A helical surface that mixes charged and hydrophobic side chains poses two problems at once: a binder must cover the nonpolar groups, and it must find partners for any charges that it shields from water. The target here, a helix-turn-helix transcriptional regulator from Bacteroidales, presents such a surface to a nanobody of 126 residues. All structures and binding outcomes below are computer predictions, based on a model's assessment of the interface rather than on measurement.

The target sequence is: MVNSNMLLARIKQLREELNVQQRQMADAIGVDAPMYSRIERGIRPFRDEYIKPMAKILKVDENELRSLWTADKIINVTKDESDSVAQRALHLAKSEIKTNLD

The starting nanobody is: AVQLQASGGGFVQPGGSLRLSCAASGFTSNLPYDGWFRQAPGKEREFVSAIETVFPRTYYADSVKGRFTISRDNSKNTVYLQMNSLRAEDTATYYCARGRLFTGLRVSDPAGYAVWGQGTQVTVSS

Co-folded model of the target and the binder:
Amino acid sequence: MVNSNMLLARIKQLREELNVQQRQMADAIGVDAPMYSRIERGIRPFRDEYIKPMAKILKVDENELRSLWTADKIINVTKDESDSVAQRALHLAKSEIKTNLD
Amino acid sequence: AVQLQASGGGFVQPGGSLRLSCAASGFTSNLPYDGWFRQAPGKEREFVSAIETVFPRTYYADSVKGRFTISRDNSKNTVYLQMNSLRAEDTATYYCARGRLFTGLRVSDPAGYAVWGQGTQVTVSS
């Protein structure tokens, strides 16, 4: 299983930009500091319940983190396909979603 | 390949203003951010400002906060740096760069930027 590369990189970047310590993140999501470190490094799974408290402490919209996590899931779904199949599938999906966003 | 072209540098008196532009052509990476860095003679390259495209957010070095404003015109694939209240200390070659958002690096870290433009000279002197 491939871990959430974009989401976790963004969380690390935002934490460091704001000078938030890993212990503060751990407290916000209800885990101990060693467990937080493993989550941020992609060794332990990210969970939906982390989104809201992380977004609050990192001063970002919950939907920013959710969008990144969703993008990681989409990439993971396509990772075993050829580039041409993955690109065509993403083009079709984007067209369908864009119609509903407007 | 992405090609960055910076312009708008020049000579200006202290207290004056300049607007730098950086136009990009060619391939655009997903979720990039545009950064401005500067380097004075004999000094290390330093971060000035950055802007993200997908999640609009701006960043400024403490030395330029309140005086410089970064903006982007997505239709022209161009980033701007409005520099007001210029000081002699702002004299430098200004470089634009494009980076990936998802490196885990600070926005101020030049290692996160893969494509660099040619510099444009800004000289602030009375």

Residues are numbered sequentially along each chain, not by an antibody convention. On the target, one helical stretch supplies Met6, Ala9, Arg10, Lys12, Gln13, Leu14, Glu16 and Glu17, and another supplies Glu64, Ser67 and Leu68. Asn19 and Val60 lie in loops.

The nanobody meets this site with its CDR2 and CDR3 loops. In CDR2, Glu52 forms a salt bridge with target Arg10, while Arg57 brings a like charge near that same residue. Phe55 rests against target Glu64, Ser67 and Leu68, and Tyr59 against target Glu17. In CDR3, Phe102 covers target Met6, Arg10 and Leu68, Arg106 engages target Glu16, Glu17 and Asn19, and the Val107 backbone hydrogen-bonds to target Glu17. Each step mutates the best nanobody so far, called the baseline, and is judged against it.

Step 1 is F55N, in CDR2, and its predicted effect on binding is a large reduction. The phenyl ring lies against target Glu64, Ser67 and Leu68, whereas the asparagine variant cannot be placed reliably on the target. A small polar amide is probably a poor substitute for a broad nonpolar face beside a leucine.

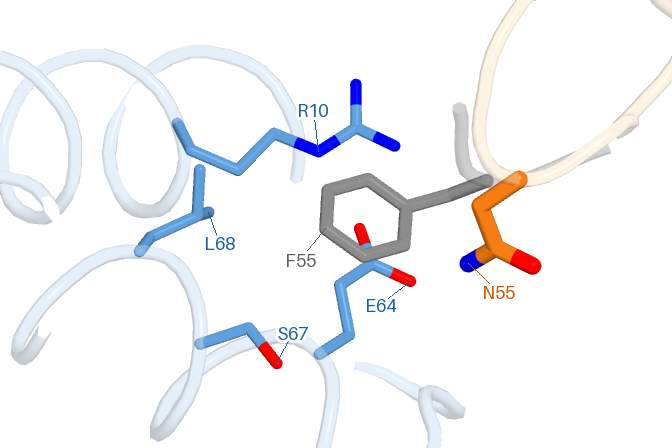
F55N is overlaid on the earlier pose, with the old side chain in gray, the new one in orange, and target Arg10, Glu64, Ser67 and Leu68 in blue. The close-ups each come from a single predicted structure, whose polar contacts are dashed; the text counts only contacts that most of the models share.

Following N30D in step 2, predicted binding is enhanced, and this variant becomes the baseline. Neither asparagine nor aspartate at this CDR1 position keeps in touch with the target. Elsewhere, binder Arg106 loses its hydrogen bond to the backbone of target Glu16 and its packing against Glu16 and Glu17, so the contacts do not explain the gain.

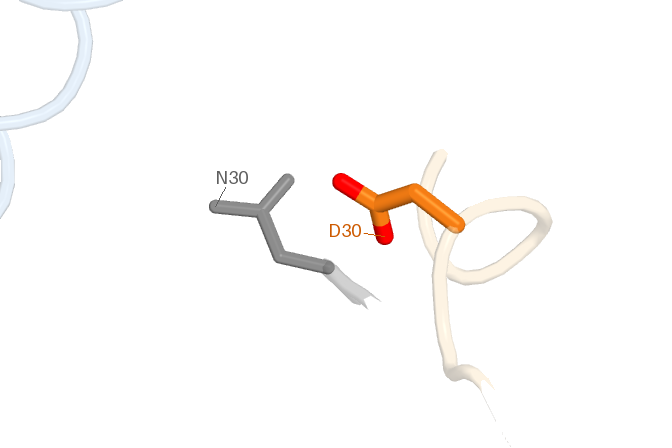
N30D is shown with the old binder overlaid on the new pose and no target residue near enough to draw.

Due to R57Y in step 3, the modelled interaction is severely undermined. In the baseline, this CDR2 arginine lies near the like charge of target Arg10 but also forms a salt bridge with target Glu64. Tyrosine removes the charge, and no dependable binding geometry emerges. The salt bridge, or the flexible reach of arginine, may be worth more than relief from the repulsion.

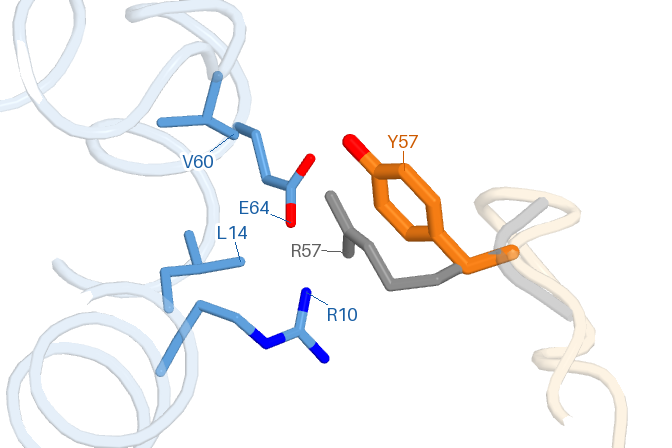
R57Y is overlaid on the earlier pose beside target Arg10, Leu14, Val60 and Glu64.

Step 4 repeats F55N, now alongside Asp30, and one would expect this variant to bind far more weakly than the baseline. The ring's packing against target Glu64, Ser67 and Leu68 again gives way to an uncertain placement. The change in CDR1 evidently does not make up for the missing ring.

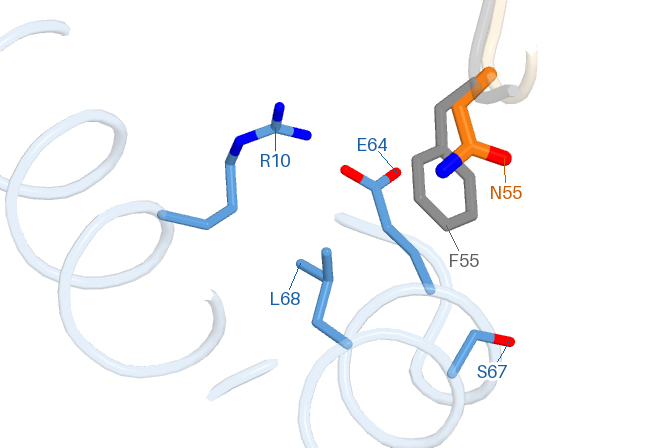
F55N is superimposed on the earlier pose near target Arg10, Glu64, Ser67 and Leu68.

Following Y59F in step 5, the nanobody is predicted to bind less tightly. In the baseline, Tyr59 of CDR2 hydrogen-bonds to target Gln13; phenylalanine lacks the hydroxyl and makes no lasting contact. The nanobody shifts, so that its Leu105 backbone bonds to target Gln13, and its Arg106 regains the bond to the target Glu16 backbone and the packing against Glu17. These additions apparently do not repay the loss of the hydroxyl, and Tyr59 stays.

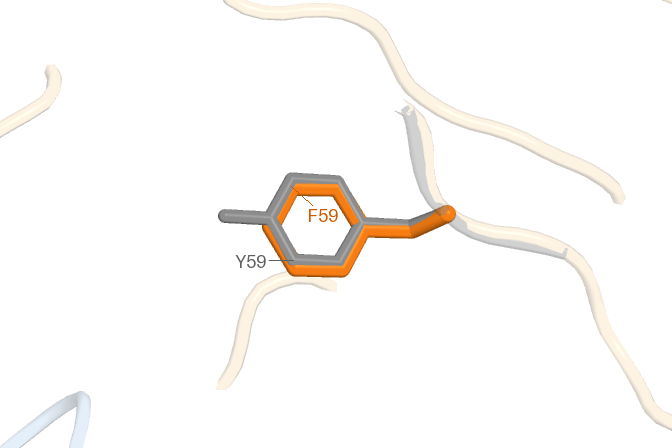
Y59F is shown with the old binder overlaid on the new pose and no target residue within drawing range.

Step 6 is Y33R, in CDR1, and its computed effect on binding is an improvement. Tyrosine hydrogen-bonds to target Arg10, whereas arginine sets a positive charge near it, which by itself looks unfavorable. New contacts appear elsewhere, however: binder Arg57 packs against target Leu14, binder Tyr59 against target Glu17, and the backbone of binder Gly104 bonds to target Lys12. The benefit may therefore come from better seating across the interface. Arg33 joins Asp30 in the baseline.

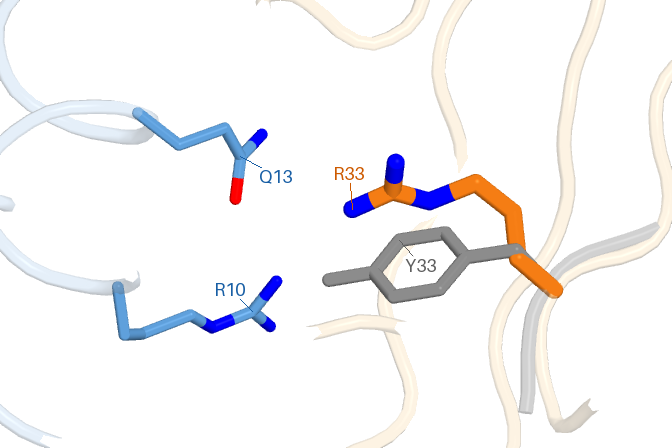
Y33R is shown beside target Arg10 and Gln13, with the old binder overlaid on the new pose.

Following R57W in step 7, predicted binding is greatly reduced. Binder Arg57 now leans on target Leu14, a contact that might seem to invite a larger hydrophobic group, yet the tryptophan variant finds no convincing orientation. A rigid indole may be unable to fit where a slender, flexible chain does, and it carries no charge.

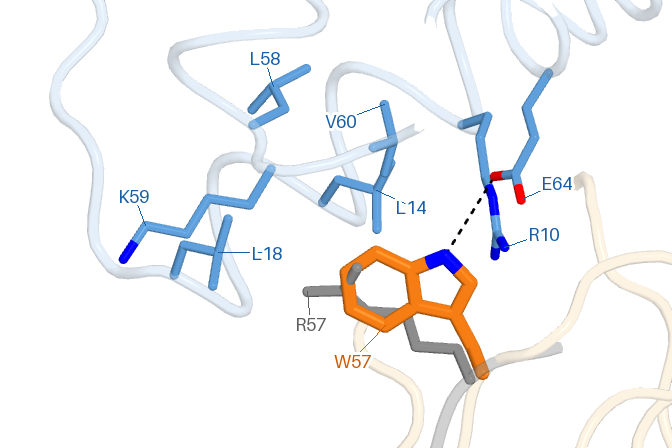
R57W is shown among target Arg10, Leu14, Leu18, Leu58, Lys59, Val60 and Glu64.

Due to F55P + L105I in step 8, the predicted interaction is badly weakened. Binder Phe55 covers target Glu64, Ser67 and Leu68, while Leu105 in CDR3 only grazes target Gln13; with both replaced, the complex is poorly defined. Proline removes the aromatic face and constrains the backbone, which makes it a plausible cause, but the two mutations are not separated here.

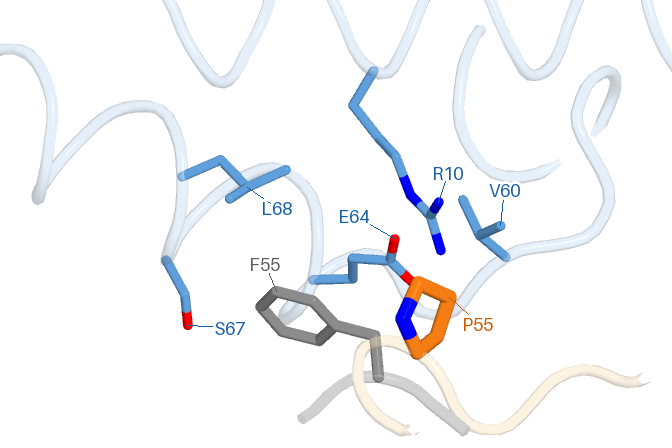
The F55P mutation is overlaid on the earlier pose with target Arg10, Val60, Glu64, Ser67 and Leu68.

Step 9 makes R57I, and one would expect much weaker binding than with the baseline. Where arginine packs against target Leu14, isoleucine merely brushes Arg10, Leu14 and Val60. Binder Phe55 also loses target Ser67, and binder Gly104 loses its backbone bond to target Lys12. The short, branched side chain seems to lack the necessary reach, and hydrophobicity alone does not compensate.

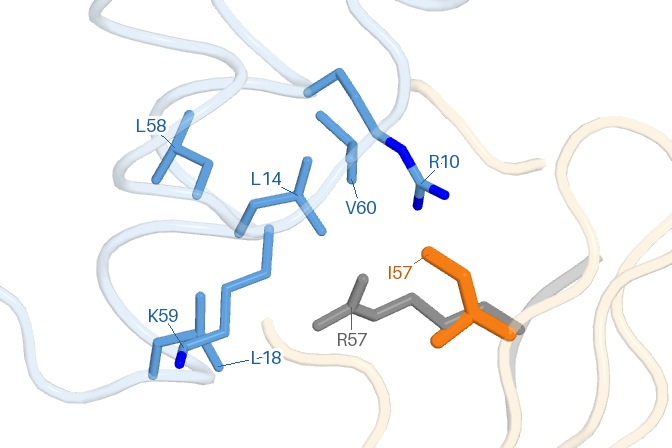
R57I is shown among target Arg10, Leu14, Leu18, Leu58, Lys59 and Val60.

Following E52Y in step 10, the nanobody is predicted to bind far less tightly. The mutation removes the CDR2 carboxylate that pairs with target Arg10, and no trustworthy arrangement of the complex remains. With binder Arg33 and Arg57 both in the vicinity of that target arginine, a negative charge here may be especially valuable, although the bulk of tyrosine could also matter.

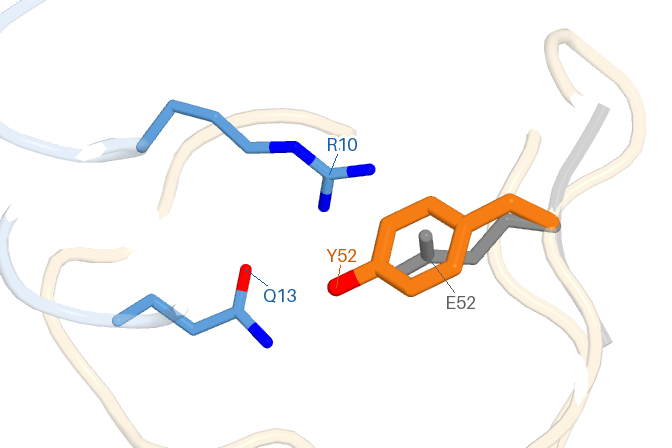
E52Y is overlaid on the earlier pose beside target Arg10 and Gln13.

Step 11 is E52W + F102V, and its predicted effect on binding is a steep reduction. Both original side chains engage target Arg10: Glu52 pairs with its charge, while Phe102 in CDR3 packs against it and against target Met6 and Leu68. The variant has no well-defined place on the target. Lost charge pairing, added bulk and reduced nonpolar cover could all contribute, in unknown shares.

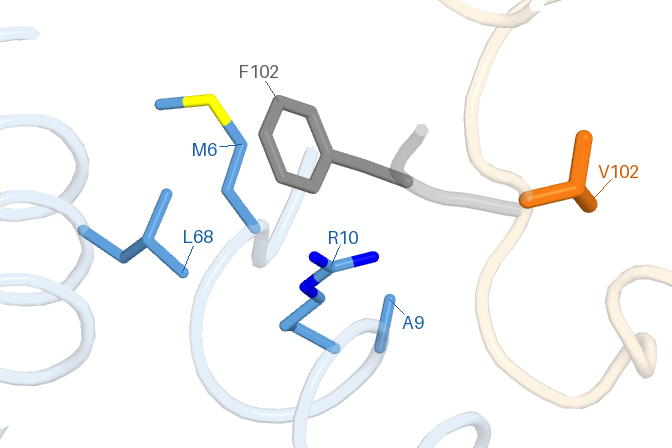
The F102V mutation is overlaid on the earlier pose with target Met6, Ala9, Arg10 and Leu68.

Following R106N in step 12, computed binding is sharply reduced. This CDR3 arginine lies along target Glu16 and hydrogen-bonds both to its backbone and to target Asn19. With asparagine, the position of the nanobody becomes uncertain. An amide can also donate hydrogen bonds, but on so short a side chain it probably cannot reach the same partners, and it offers no positive charge to this acidic part of the target.

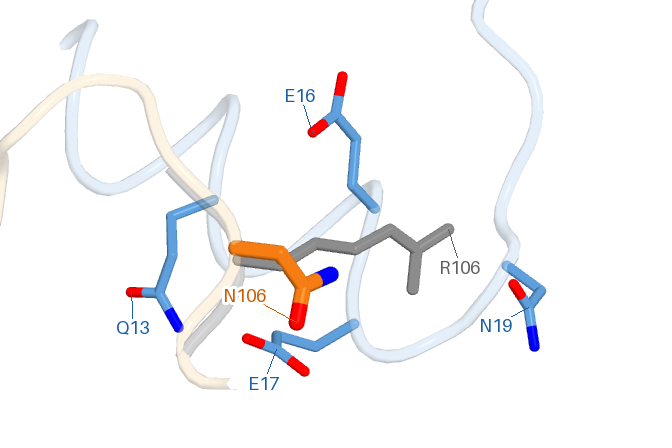
R106N is overlaid on the earlier pose near target Gln13, Glu16, Glu17 and Asn19.

Due to L31N + P32Y in step 13, the modelled interaction is reinforced, and both mutations enter the baseline. Neither CDR1 position holds a persistent contact with the target, before or after. Binder Phe55 even ceases to pack against target Ser67, as does binder Val107 against target Glu17, so the contacts leave the gain unexplained. A change in loop conformation is possible, but neither mutation can be credited alone.

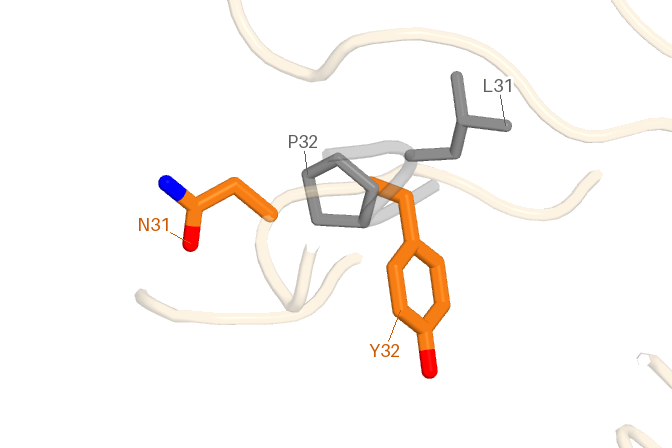
L31N + P32Y is shown with the old binder overlaid on the new pose and no target residue close enough to draw.

Step 14 makes R57N + G104M, and one would expect this variant to bind far more weakly than the baseline. Binder Arg57 packs against target Leu14 and forms a salt bridge with target Glu64; asparagine offers only a hydrogen bond to Glu64. In CDR3, the backbone bond from Gly104 to target Lys12 gives way to methionine packing against Lys12 and Gln13.

The changes spread further. The backbones of binder Leu101 and Thr103 gain bonds to target Gln13, but binder Tyr59 loses target Gln13 and Glu17, binder Arg106 stops packing against target Glu16, and binder Glu52 approaches the like charge of target Glu64. The new contacts seem a poor exchange for the old, whichever mutation is responsible.

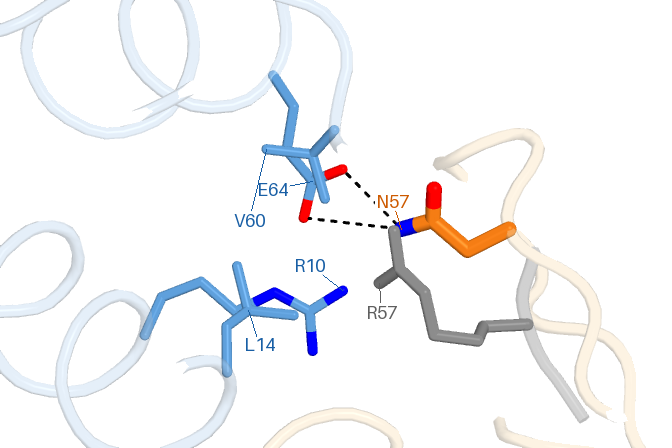
The R57N mutation is shown with target Arg10, Leu14, Val60 and Glu64.

Following F55W in step 15, the nanobody is predicted to bind about as tightly as the baseline. Tryptophan preserves the packing against target Glu64 and Leu68 and restores the contact with Ser67. This position appears to have room for a larger aromatic ring but gains no clear advantage from it, and Phe55 is retained.

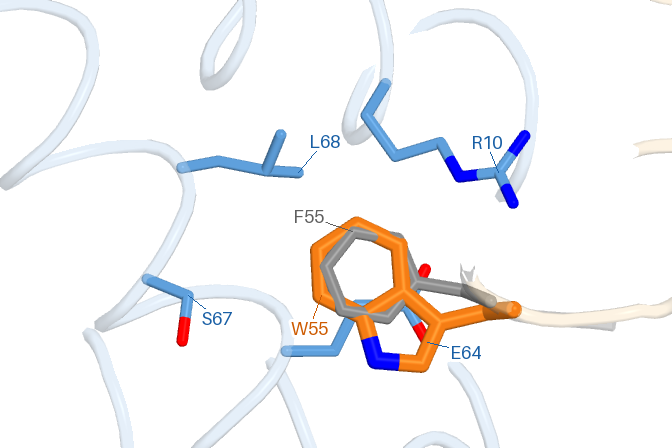
F55W is shown beside target Arg10, Glu64, Ser67 and Leu68.

Step 16 is F55K + Y59K, and its computed effect on binding is a large reduction. Binder Phe55 rests on target Glu64 and Leu68, while binder Tyr59 rests on target Glu17 and bonds to Gln13. Lysines could in principle pair with those glutamates, yet the variant settles into no reliable pose. Ring packing may matter more here than opposite charge, though the separate cost of each mutation is unknown.

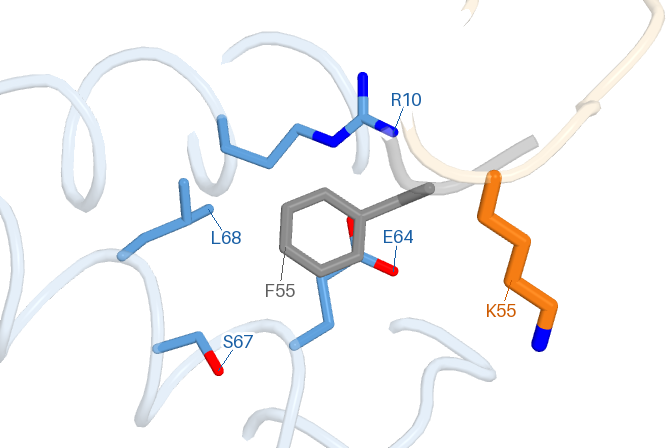
The F55K mutation is overlaid on the earlier pose with target Arg10, Glu64, Ser67 and Leu68.

Following F55R in step 17, predicted binding is greatly reduced. The phenyl contact with target Glu64 and Leu68 is removed, and no credible arrangement replaces it. Arginine is large, but its charged tip is probably ill suited to the leucine and to nearby target Arg10. Of the replacements tried at this position, only the aromatic one is tolerated.

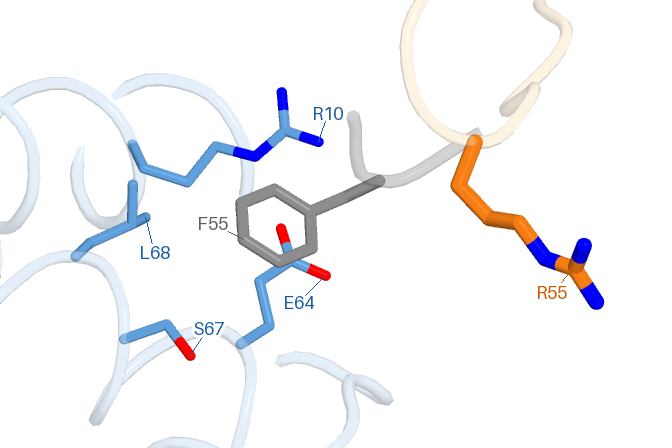
F55R is overlaid on the earlier pose with target Arg10, Glu64, Ser67 and Leu68.

The best design is thus the baseline from step 13, which carries N30D + L31N + P32Y + Y33R and is predicted to bind far better than the starting nanobody. Its sequence is: AVQLQASGGGFVQPGGSLRLSCAASGFTSDNYRDGWFRQAPGKEREFVSAIETVFPRTYYADSVKGRFTISRDNSKNTVYLQMNSLRAEDTATYYCARGRLFTGLRVSDPAGYAVWGQGTQVTVSS

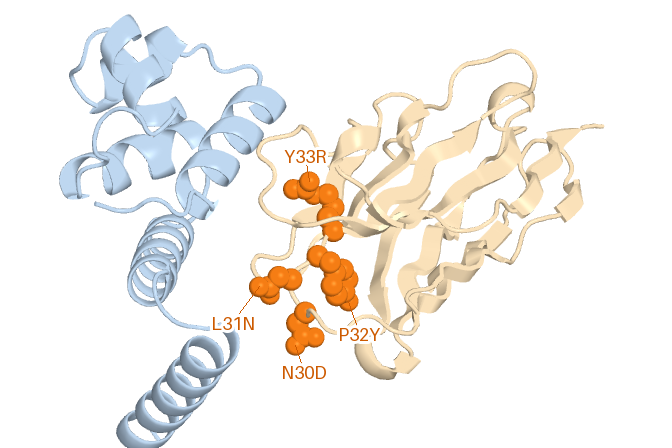
The whole final complex is shown with the target in pale blue, the binder in pale orange, and the side chains that differ from the start as orange spheres.

The final interface is modelled with confidence, and the predictions favor preserving its CDR2 and CDR3 contacts. Around target Arg10, they favor an acid at binder position 52 and a broad nonpolar group at 102, although Phe102 is only ever replaced together with Glu52. Binder position 55 calls for an aromatic ring against target Glu64 and Leu68, and position 57 for an arginine that spans target Leu14 and Glu64. Binder Tyr59 supplies a hydroxyl for target Gln13, and binder Arg106 a long hydrogen-bond donor beside target Glu16 and Glu17. The backbones of binder Gly104 and Val107 add bonds to target Lys12 and Glu17, respectively.

The predictions disfavor polar or charged replacements for binder Phe55, aromatic or branched replacements for Arg57, loss of the Glu52 charge or the Tyr59 hydroxyl, and shortening of Arg106. The predicted gains all come from CDR1, where Arg33 ends up hydrogen-bonded to target Gln13 and positions 30 to 32 make no lasting contact. For this target, the predictions favor keeping the central rings and charge pairs intact while varying the loop beside them.